Nanobody variants against a protein-tyrosine-phosphatase

Target, a protein-tyrosine-phosphatase from the Terrabacteria group: MVKVLFVCLGNICRSPMAEFILKDIVKKRGLENEFIIDSAATSDYNEKFQIGIYPEAKDILKKMNVPFTDRISRHMKKEDYDQFDYILAMEEENIKNILKIIKEDPEHKVMRLLDFTESPRDIIDPWYYGNFDVTYNDIKYGCETFIEYVMEETNEKNNMDRN

Starting nanobody, numbered sequentially along the chain: EVQLVESGGGLVQTGDSLRLSCAASGSIRLFVQSAWFRQAPGKQRELVARVIGSRRKSYADFAKVRFTISRDTAKQTVYLQMSSLRPEDTAVYYCAVLESGTWYWGQGTQVTVSS

Folding the sequences together gives this model.
């Protein structure tokens, strides 16, 4: 069982897109029961006002035939640290705010989604910069590379255990 | 918090081989990437080689044939084996790990290749 939490500032654009893109990937690979996938925000603003997935984020998911369900933004809690194996931020500023919530990361769970790629970088917030296609492509690239990383690490563990 | 200490640099001749070592203060399995970079005088720091996860290696074009990155998780050490060295390989070589969106660097080890 691999437990993944995607985190961004508001949990209405980037992290919900990542959640549903990875859910779609694992379902298509027949691994749906091997993963727990959720998302959260570093800010409590959208949770307080019960804000859901941003309409343009839904539009790009529909356009790309990625299934999703409506959900309300939720604020990340300190307790999330122990509940997840990977805490994947969209940008460095998210990491700073995650660390304010959890205080420390002794198990090295917190990293950027694109840190798993040959092009580690921030995923730009489409809310402020208006380009949901670029954000979608970056998230999909990160999710595809991340799932390959997880599968590769699982295979390495299984090979060691066979001896 | 992580500390990286490079060693193995020096002055060598064109065609020589050299093995760089990087000792890490923590478990290198916990970092999603470990890498070697280099910086020649007046140039930007550039990637030489990286390891992502347990096995995924990639190399800069100049390094693909002549250099090999490896790691020994028992010794918490990352290696760069360099062969067929050329004067243009002269640079300070830096070990690095990617931790929470930030590259952390060693102090570097000088490699100088004379003709």
């Amino acid at each position: 069982m691999v437990k993944v939490l995607f985190v961004c500032l508001g949990n209405i654009c980037r992290s919900p897109m990542a959640e549903f893109i990875l859910k779609d990937i694992v379902k298509k690979r027949g691994l749906e029961n091997e993963f727990i996938i959720d998302s959260a925000a570093t800010s409590d603003y959208n949770e307080k006002f019960q804000i859901g997935i941003y309409p343009e984020a839904k539009d790009i998911l529909k356009k790309m035939n990625v299934p999703f369900t409506d959900r309300i933004s939720r604020h990340m809690k300190k307790e999330d640290y122990d509940q997840f194996d990977y805490i994947l931020a969209m940008e460095e500023e998210n990491i700073k705010n995650i660390l304010k919530i959890i205080k420390e990361d002794p198990e090295h769970k917190v990293m950027r989604l694109l840190d798993f790629t040959e092009s580690p970088r921030d995923i730009i917030d489409p809310w402020y910069y208006g380009n949901f296609d670029v954000t979608y492509n970056d998230i999909k690239y990160g999710c595809e590379t991340f799932i390959e990383y997880v599968m590769e690490e699982t295979n390495e563990k299984n090979n060691m255990d066979r001896n | 918090e992580v500390q990286l200490v490079e060693s193995g640099g020096g002055l060598v001749q064109t065609g020589d081989s050299l093995r760089l070592s990087c000792a890490a203060s923590g478990s290198i399995r916990l970092f999603v990437q470990s890498a070697w970079f280099r910086q020649a005088p007046g140039k930007q720091r550039e990637l030489v080689a990286r390891v992502i996860g347990s096995r995924r290696k990639s190399y800069a074009d100049f390094a693909k044939v002549r250099f090999t990155i490896s790691r020994d998780t028992a010794k918490q050490t990352v290696y760069l084996q360099m062969s067929s060295l050329r004067p243009e390989d002269t640079a300070v070589y830096y070990c690095a790990v990617l931790e929470s969106g930030t590259w952390y660097w060693g102090q570097g080890t000088q490699v100088t290749v004379s003709s």

All structures and binding outcomes here were predicted by computation, and none was measured.

Variant 1. Predicted affinity went down with S54R. In the starting design, the first incumbent, CDR2 residue Ser54 hydrogen-bonded to target Glu153 through both backbone and side chain, and rested against Glu156. Arginine kept only the Glu156 contact. Its charge might seem suited to these glutamates, but it formed no salt bridge here to replace the lost bonds.

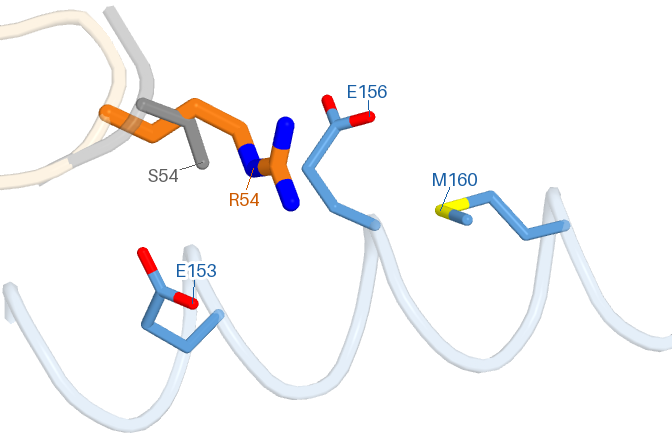
S54R beside target Glu153, Glu156 and Met160, with the old side chain gray, the new one orange and target residues blue. Dashes in these pictures mark polar contacts in a single prediction; the text counts only contacts that most of the models share.

Variant 2. S100T was probably indistinguishable from the incumbent in predicted affinity. Ser100, in CDR3, had packed against target Ile95 and hydrogen-bonded to the backbone of Val110. Threonine only grazed Ile95, Asp105 and Val110, suggesting that the serine's contacts were dispensable. Serine stayed.

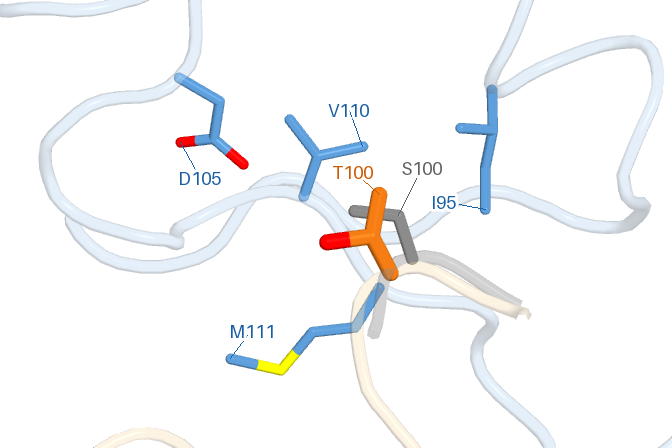
S100T with target Ile95, Asp105, Val110 and Met111.

Variant 3. For W103M, the predicted binding call was greatly weakened. Trp103 in CDR3 had only brushed target Pro120, and methionine made no steady contact. Binder Val32 also lost its packing against target Asp115. The size of the drop suggests that the large ring supported the binding loops, a role a flexible methionine might not fill.

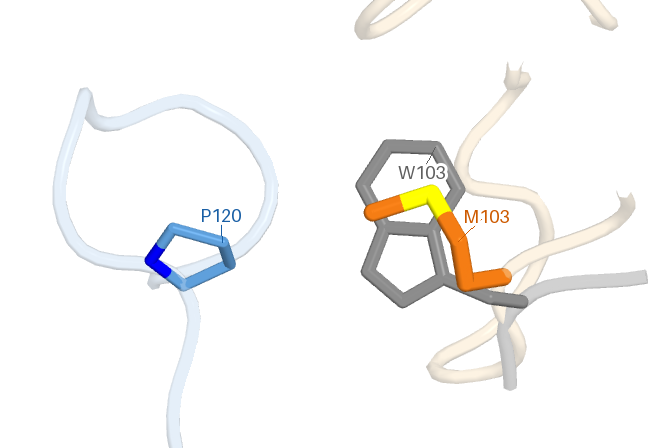
W103M near target Pro120.

Variant 4. I52R, compared with the incumbent, was predicted to reduce affinity sharply. Ile52 in CDR2 had packed against target Phe116, Thr117 and Glu118. With arginine, the complex could not be modelled with confidence. A long, charged side chain probably fitted poorly where a compact hydrocarbon had sat, despite the nearby glutamate.

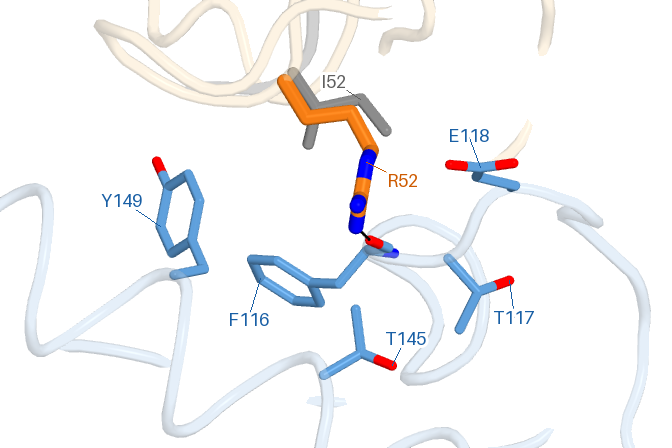
I52R with target Phe116, Thr117, Glu118, Thr145 and Tyr149.

Variant 5. I52V with S100E gave much worse predicted binding. No reliable pose emerged to compare with the old contacts of Ile52 around target Phe116 and of Ser100 at Ile95 and Val110. Valine may have shortened the packing surface, and glutamate may have been repelled by target Asp105, but the two effects could not be separated.

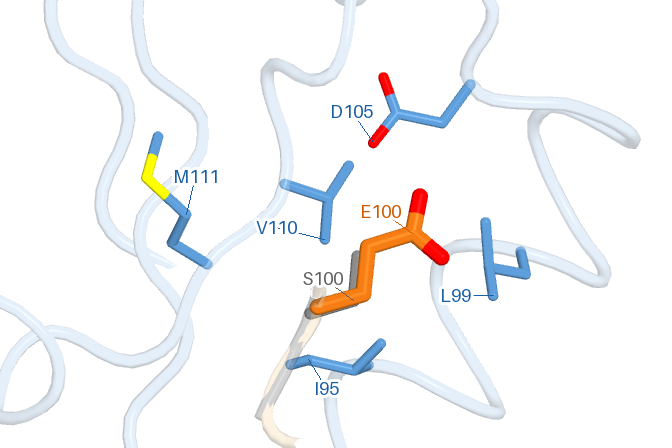
S100E with target residues Ile95, Leu99, Asp105, Val110 and Met111.

Variant 6. With L98Y and E99Q together, predicted affinity fell steeply. In CDR3, Leu98 had packed against target Asp115 and Pro120, while Glu99 hydrogen-bonded to His108 and lay close to the like-charged Asp105. The variant had no dependable binding geometry. Tyrosine's bulk is a plausible cause, though neither mutation was tested alone.

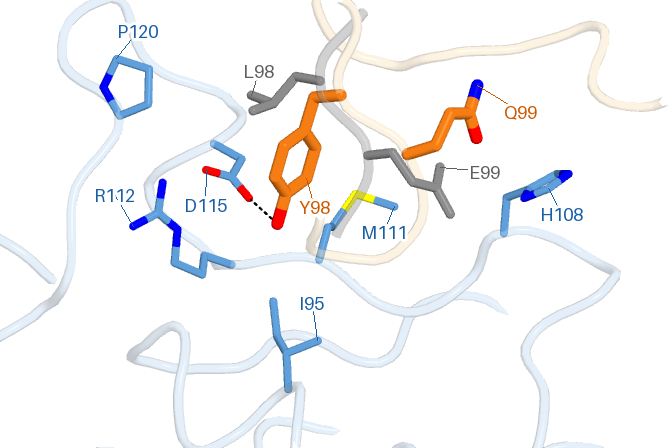
L98Y and E99Q with target Ile95, His108, Arg112, Asp115 and Pro120.

Variant 7. I52N was expected to bind far more loosely than the incumbent. Asparagine is close to isoleucine in size, yet the packing on target Phe116, Thr117 and Glu118 gave way to an uncertain pose. This suggested that the site needed nonpolar character as well as suitable volume.

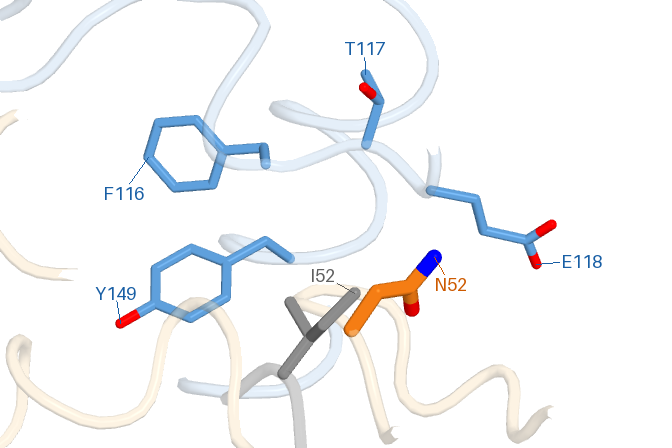
I52N with target Phe116, Thr117, Glu118 and Tyr149.

Variant 8. The computed binding call for E99L was improved. Leucine replaced the glutamate's hydrogen bond to target His108 with packing and removed the negative charge near Asp105. Binder Ser100 gained a hydrogen bond to His108 but lost its bond to the Val110 backbone, and binder Gly101 lost one to Asp115. Relief of repulsion and nonpolar contact with the histidine ring apparently outweighed those losses. This variant became the incumbent.

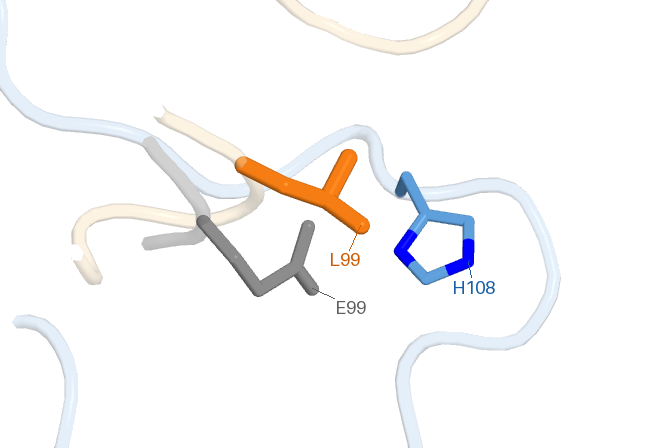
E99L beside target His108.

Variant 9. I52Y was predicted to reduce affinity greatly relative to the new incumbent. An aromatic ring might be expected to pair with target Phe116, but no credible pose replaced the isoleucine's packing there and on Thr117 and Glu118. The rigid tyrosine was probably the wrong shape for the space.

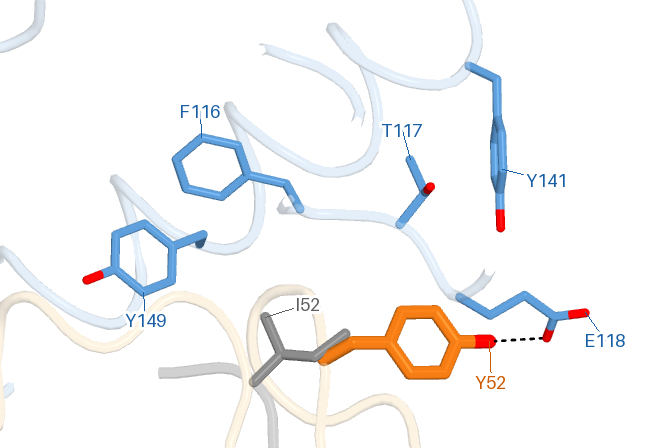
I52Y with target Phe116, Thr117, Glu118, Tyr141 and Tyr149.

Variant 10. L30R combined with L98I was predicted to bind better. In CDR1, Leu30 had by now only skimmed target His108, whereas arginine packed against it. In CDR3, Leu98 had been contacting Asp115 alone, and isoleucine reached Pro120 as well. Binder Ser100 lost its hydrogen bond to His108. Closer packing at either site could explain the gain, so neither mutation could take sole credit. Both entered the incumbent.

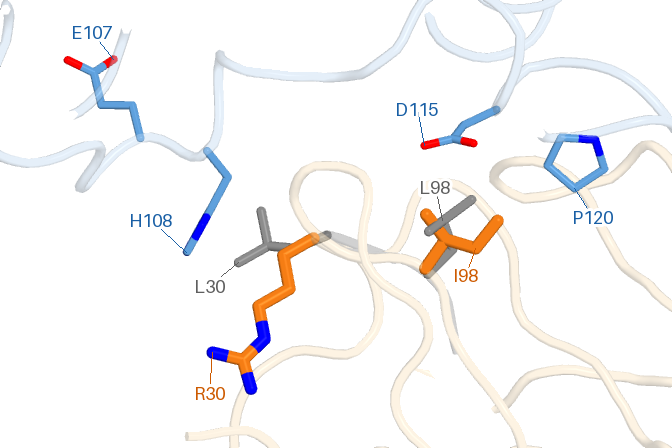
L30R and L98I with target Glu107, His108, Asp115 and Pro120.

Variant 11. Predicted affinity stayed about the same when S54R was tried on this incumbent. Arginine exchanged the serine's hydrogen bonds to target Glu153 for a salt bridge, added a backbone hydrogen bond to Glu152 and kept the packing on Glu156. Binder Arg29 moved from target Met160 to Glu107 and His108. The new contacts seemed only to offset the old ones, and serine was retained.

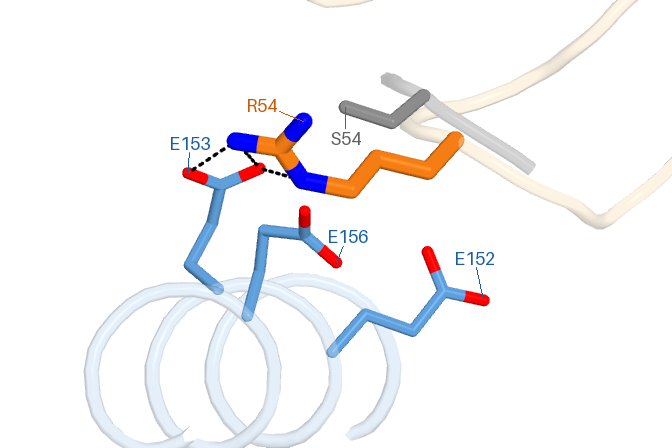
S54R with target Glu152, Glu153 and Glu156.

Variant 12. I28N was modelled as a looser binder than the incumbent. Neither side chain at this CDR1 position held a steady contact with the target. Elsewhere, binder Arg29 left target Met160 and Ser54 lost a hydrogen bond to Glu153, while Ile52 regained packing on Glu118. Any effect was presumably indirect, perhaps through loop shape.

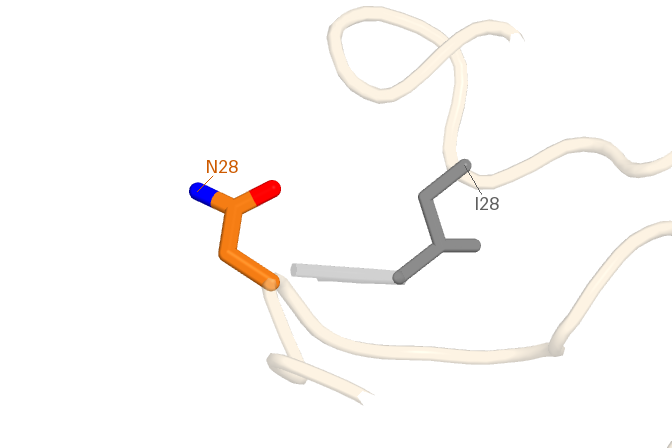
I28N, with the old binder laid onto the new pose and no target residue close enough to draw.

Variant 13. For T102R, the modelled binding call improved. Neither threonine nor arginine at this CDR3 position touched the target consistently, so direct contacts did not explain the result. Added positive charge may have helped at a distance, since the target is acidic and its Glu92 lay nearby. T102R was carried into the incumbent.

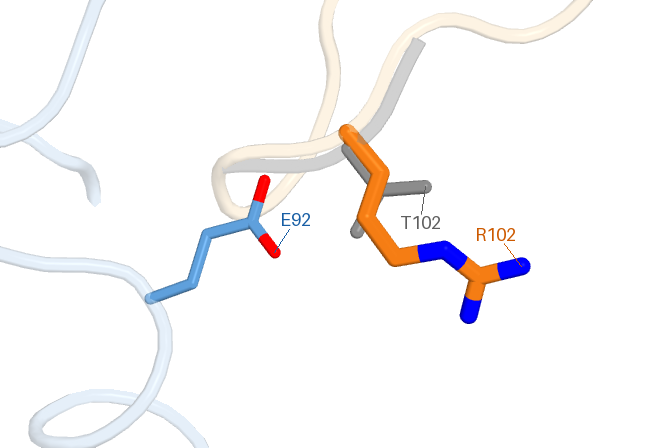
T102R near target Glu92.

Variant 14. R29Y was predicted to roughly preserve the incumbent's affinity. Arg29 in CDR1 had made only glancing contact with target Glu156 and Met160. Tyrosine packed against His108 instead, while binder Ser54 lost both hydrogen bonds to Glu153. Ring packing on one side may have balanced the loss on the other. Arginine remained.

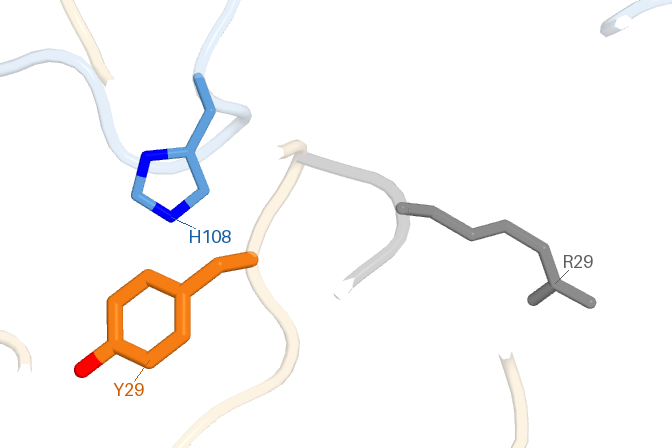
R29Y beside target His108, with the old binder laid onto the new pose.

Variant 15. R29E with I52W gave much worse computed binding. Glutamate lost Arg29's light contacts with target Glu156 and Met160. Tryptophan kept Ile52's packing on Phe116 and Thr117, extended it to Glu118 and Tyr149, and hydrogen-bonded to the backbones of Asp115 and Phe116. More contacts therefore did not mean a better design. Strain from the large ring or charge repulsion from the glutamate could have been responsible.

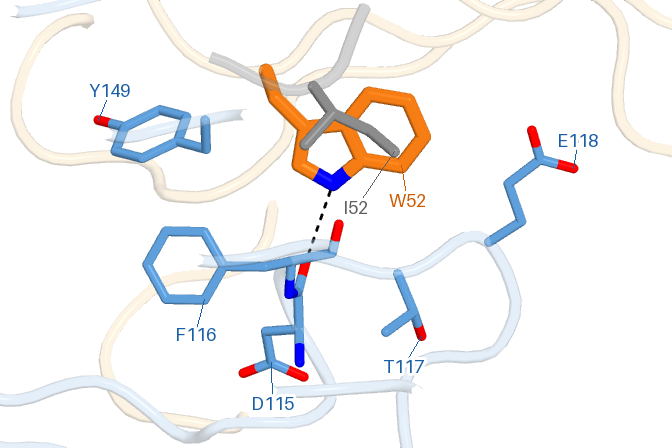
I52W with target Asp115, Phe116, Thr117, Glu118 and Tyr149.

Variant 16. Predicted affinity dropped for I28N together with S54R. Asn28 brushed target His108, where isoleucine had made no steady contact. In place of Ser54's hydrogen bonds to Glu153, arginine formed salt bridges with Glu153 and Glu156, packed on Glu152 and Glu156, and bonded to Glu152 through its backbone. Binder Ile52 also picked up Glu118. These contacts did not explain the decline, although exposed salt bridges often gain little over interactions with water.

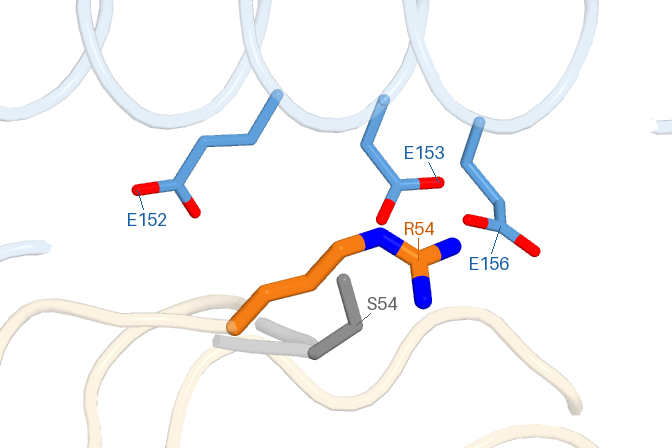
S54R among target Glu152, Glu153 and Glu156.

Variant 17. I28N alone was probably indistinguishable in predicted affinity from the incumbent, which now carried Arg102. Position 28 again made no steady contact. Binder Arg29 gained packing on target His108 and a hydrogen bond to the Glu107 backbone, Arg30 traded His108 for a backbone hydrogen bond to Tyr149, and Ser54 lost its bonds to Glu153. The even result suggested that the decline in variant 16 depended on S54R. Isoleucine stayed.

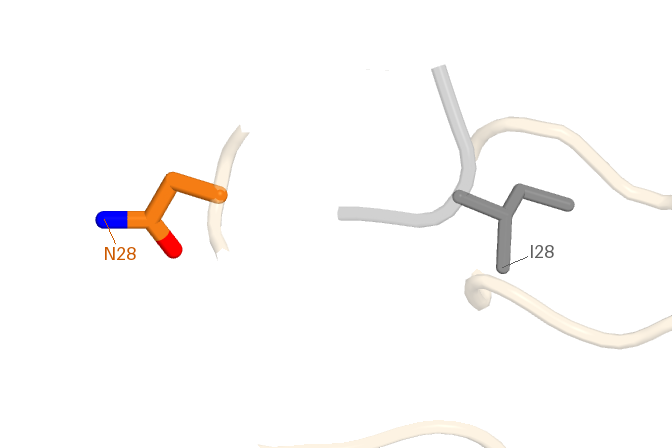
I28N, shown with the old binder laid onto the new pose and no target residue within drawing range.

Variant 18. The predicted binding call for R56T was weakened. Arg56 in CDR2, initially paired with target Glu118, by now packed against Glu148 and formed a salt bridge with Glu152. Threonine managed only a hydrogen bond to Glu152, and binder Ser54 lost its bonds to Glu153. This acidic helix probably favored the arginine's reach and charge.

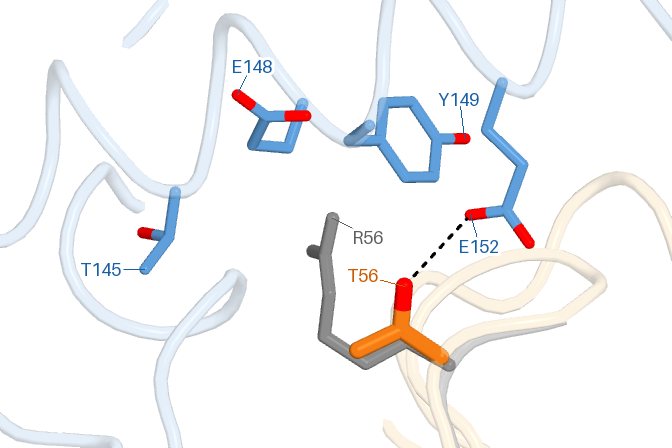
R56T with target Thr145, Glu148, Tyr149 and Glu152.

The best design overall was variant 13, carrying L30R, L98I, E99L and T102R. It had a confidently modelled interface and was predicted to bind far better than the starting nanobody.

Final sequence: EVQLVESGGGLVQTGDSLRLSCAASGSIRRFVQSAWFRQAPGKQRELVARVIGSRRKSYADFAKVRFTISRDTAKQTVYLQMSSLRPEDTAVYYCAVILSGRWYWGQGTQVTVSS

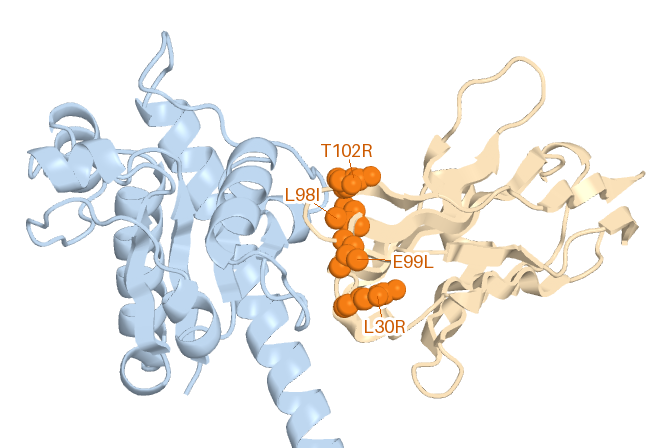
The whole final complex, with the target pale blue, the binder pale orange and side chains that differ from the start as orange spheres.

At the center of the interface, the predictions favored compact nonpolar side chains. Binder Val32 packed on target Met111, Asp115 and Phe116, Ile52 on Phe116 and Thr117, and Ile98 on Asp115 and Pro120. Binder Gln33 added hydrogen bonds to the backbones of Asp115 and Thr117. Target His108 was covered by binder Arg30 and Leu99, with leucine preferred to a glutamate near target Asp105.

Around that center, the predictions favored polar and positive partners for the target's glutamates: binder Arg56 at Glu148 and Glu152, Ser54 at Glu153, and Arg50 and Ser58 at Glu118. Arginine was also favored at binder position 102 without steady contact, but brought no gain at 54. The predictions argued against replacing Ile52, especially with charged, polar or aromatic residues, against exchanging Trp103 for methionine, and against shortening Arg56. Both variants that introduced a glutamate also fared poorly, though each carried a mutation at position 52 that may have been enough to explain it.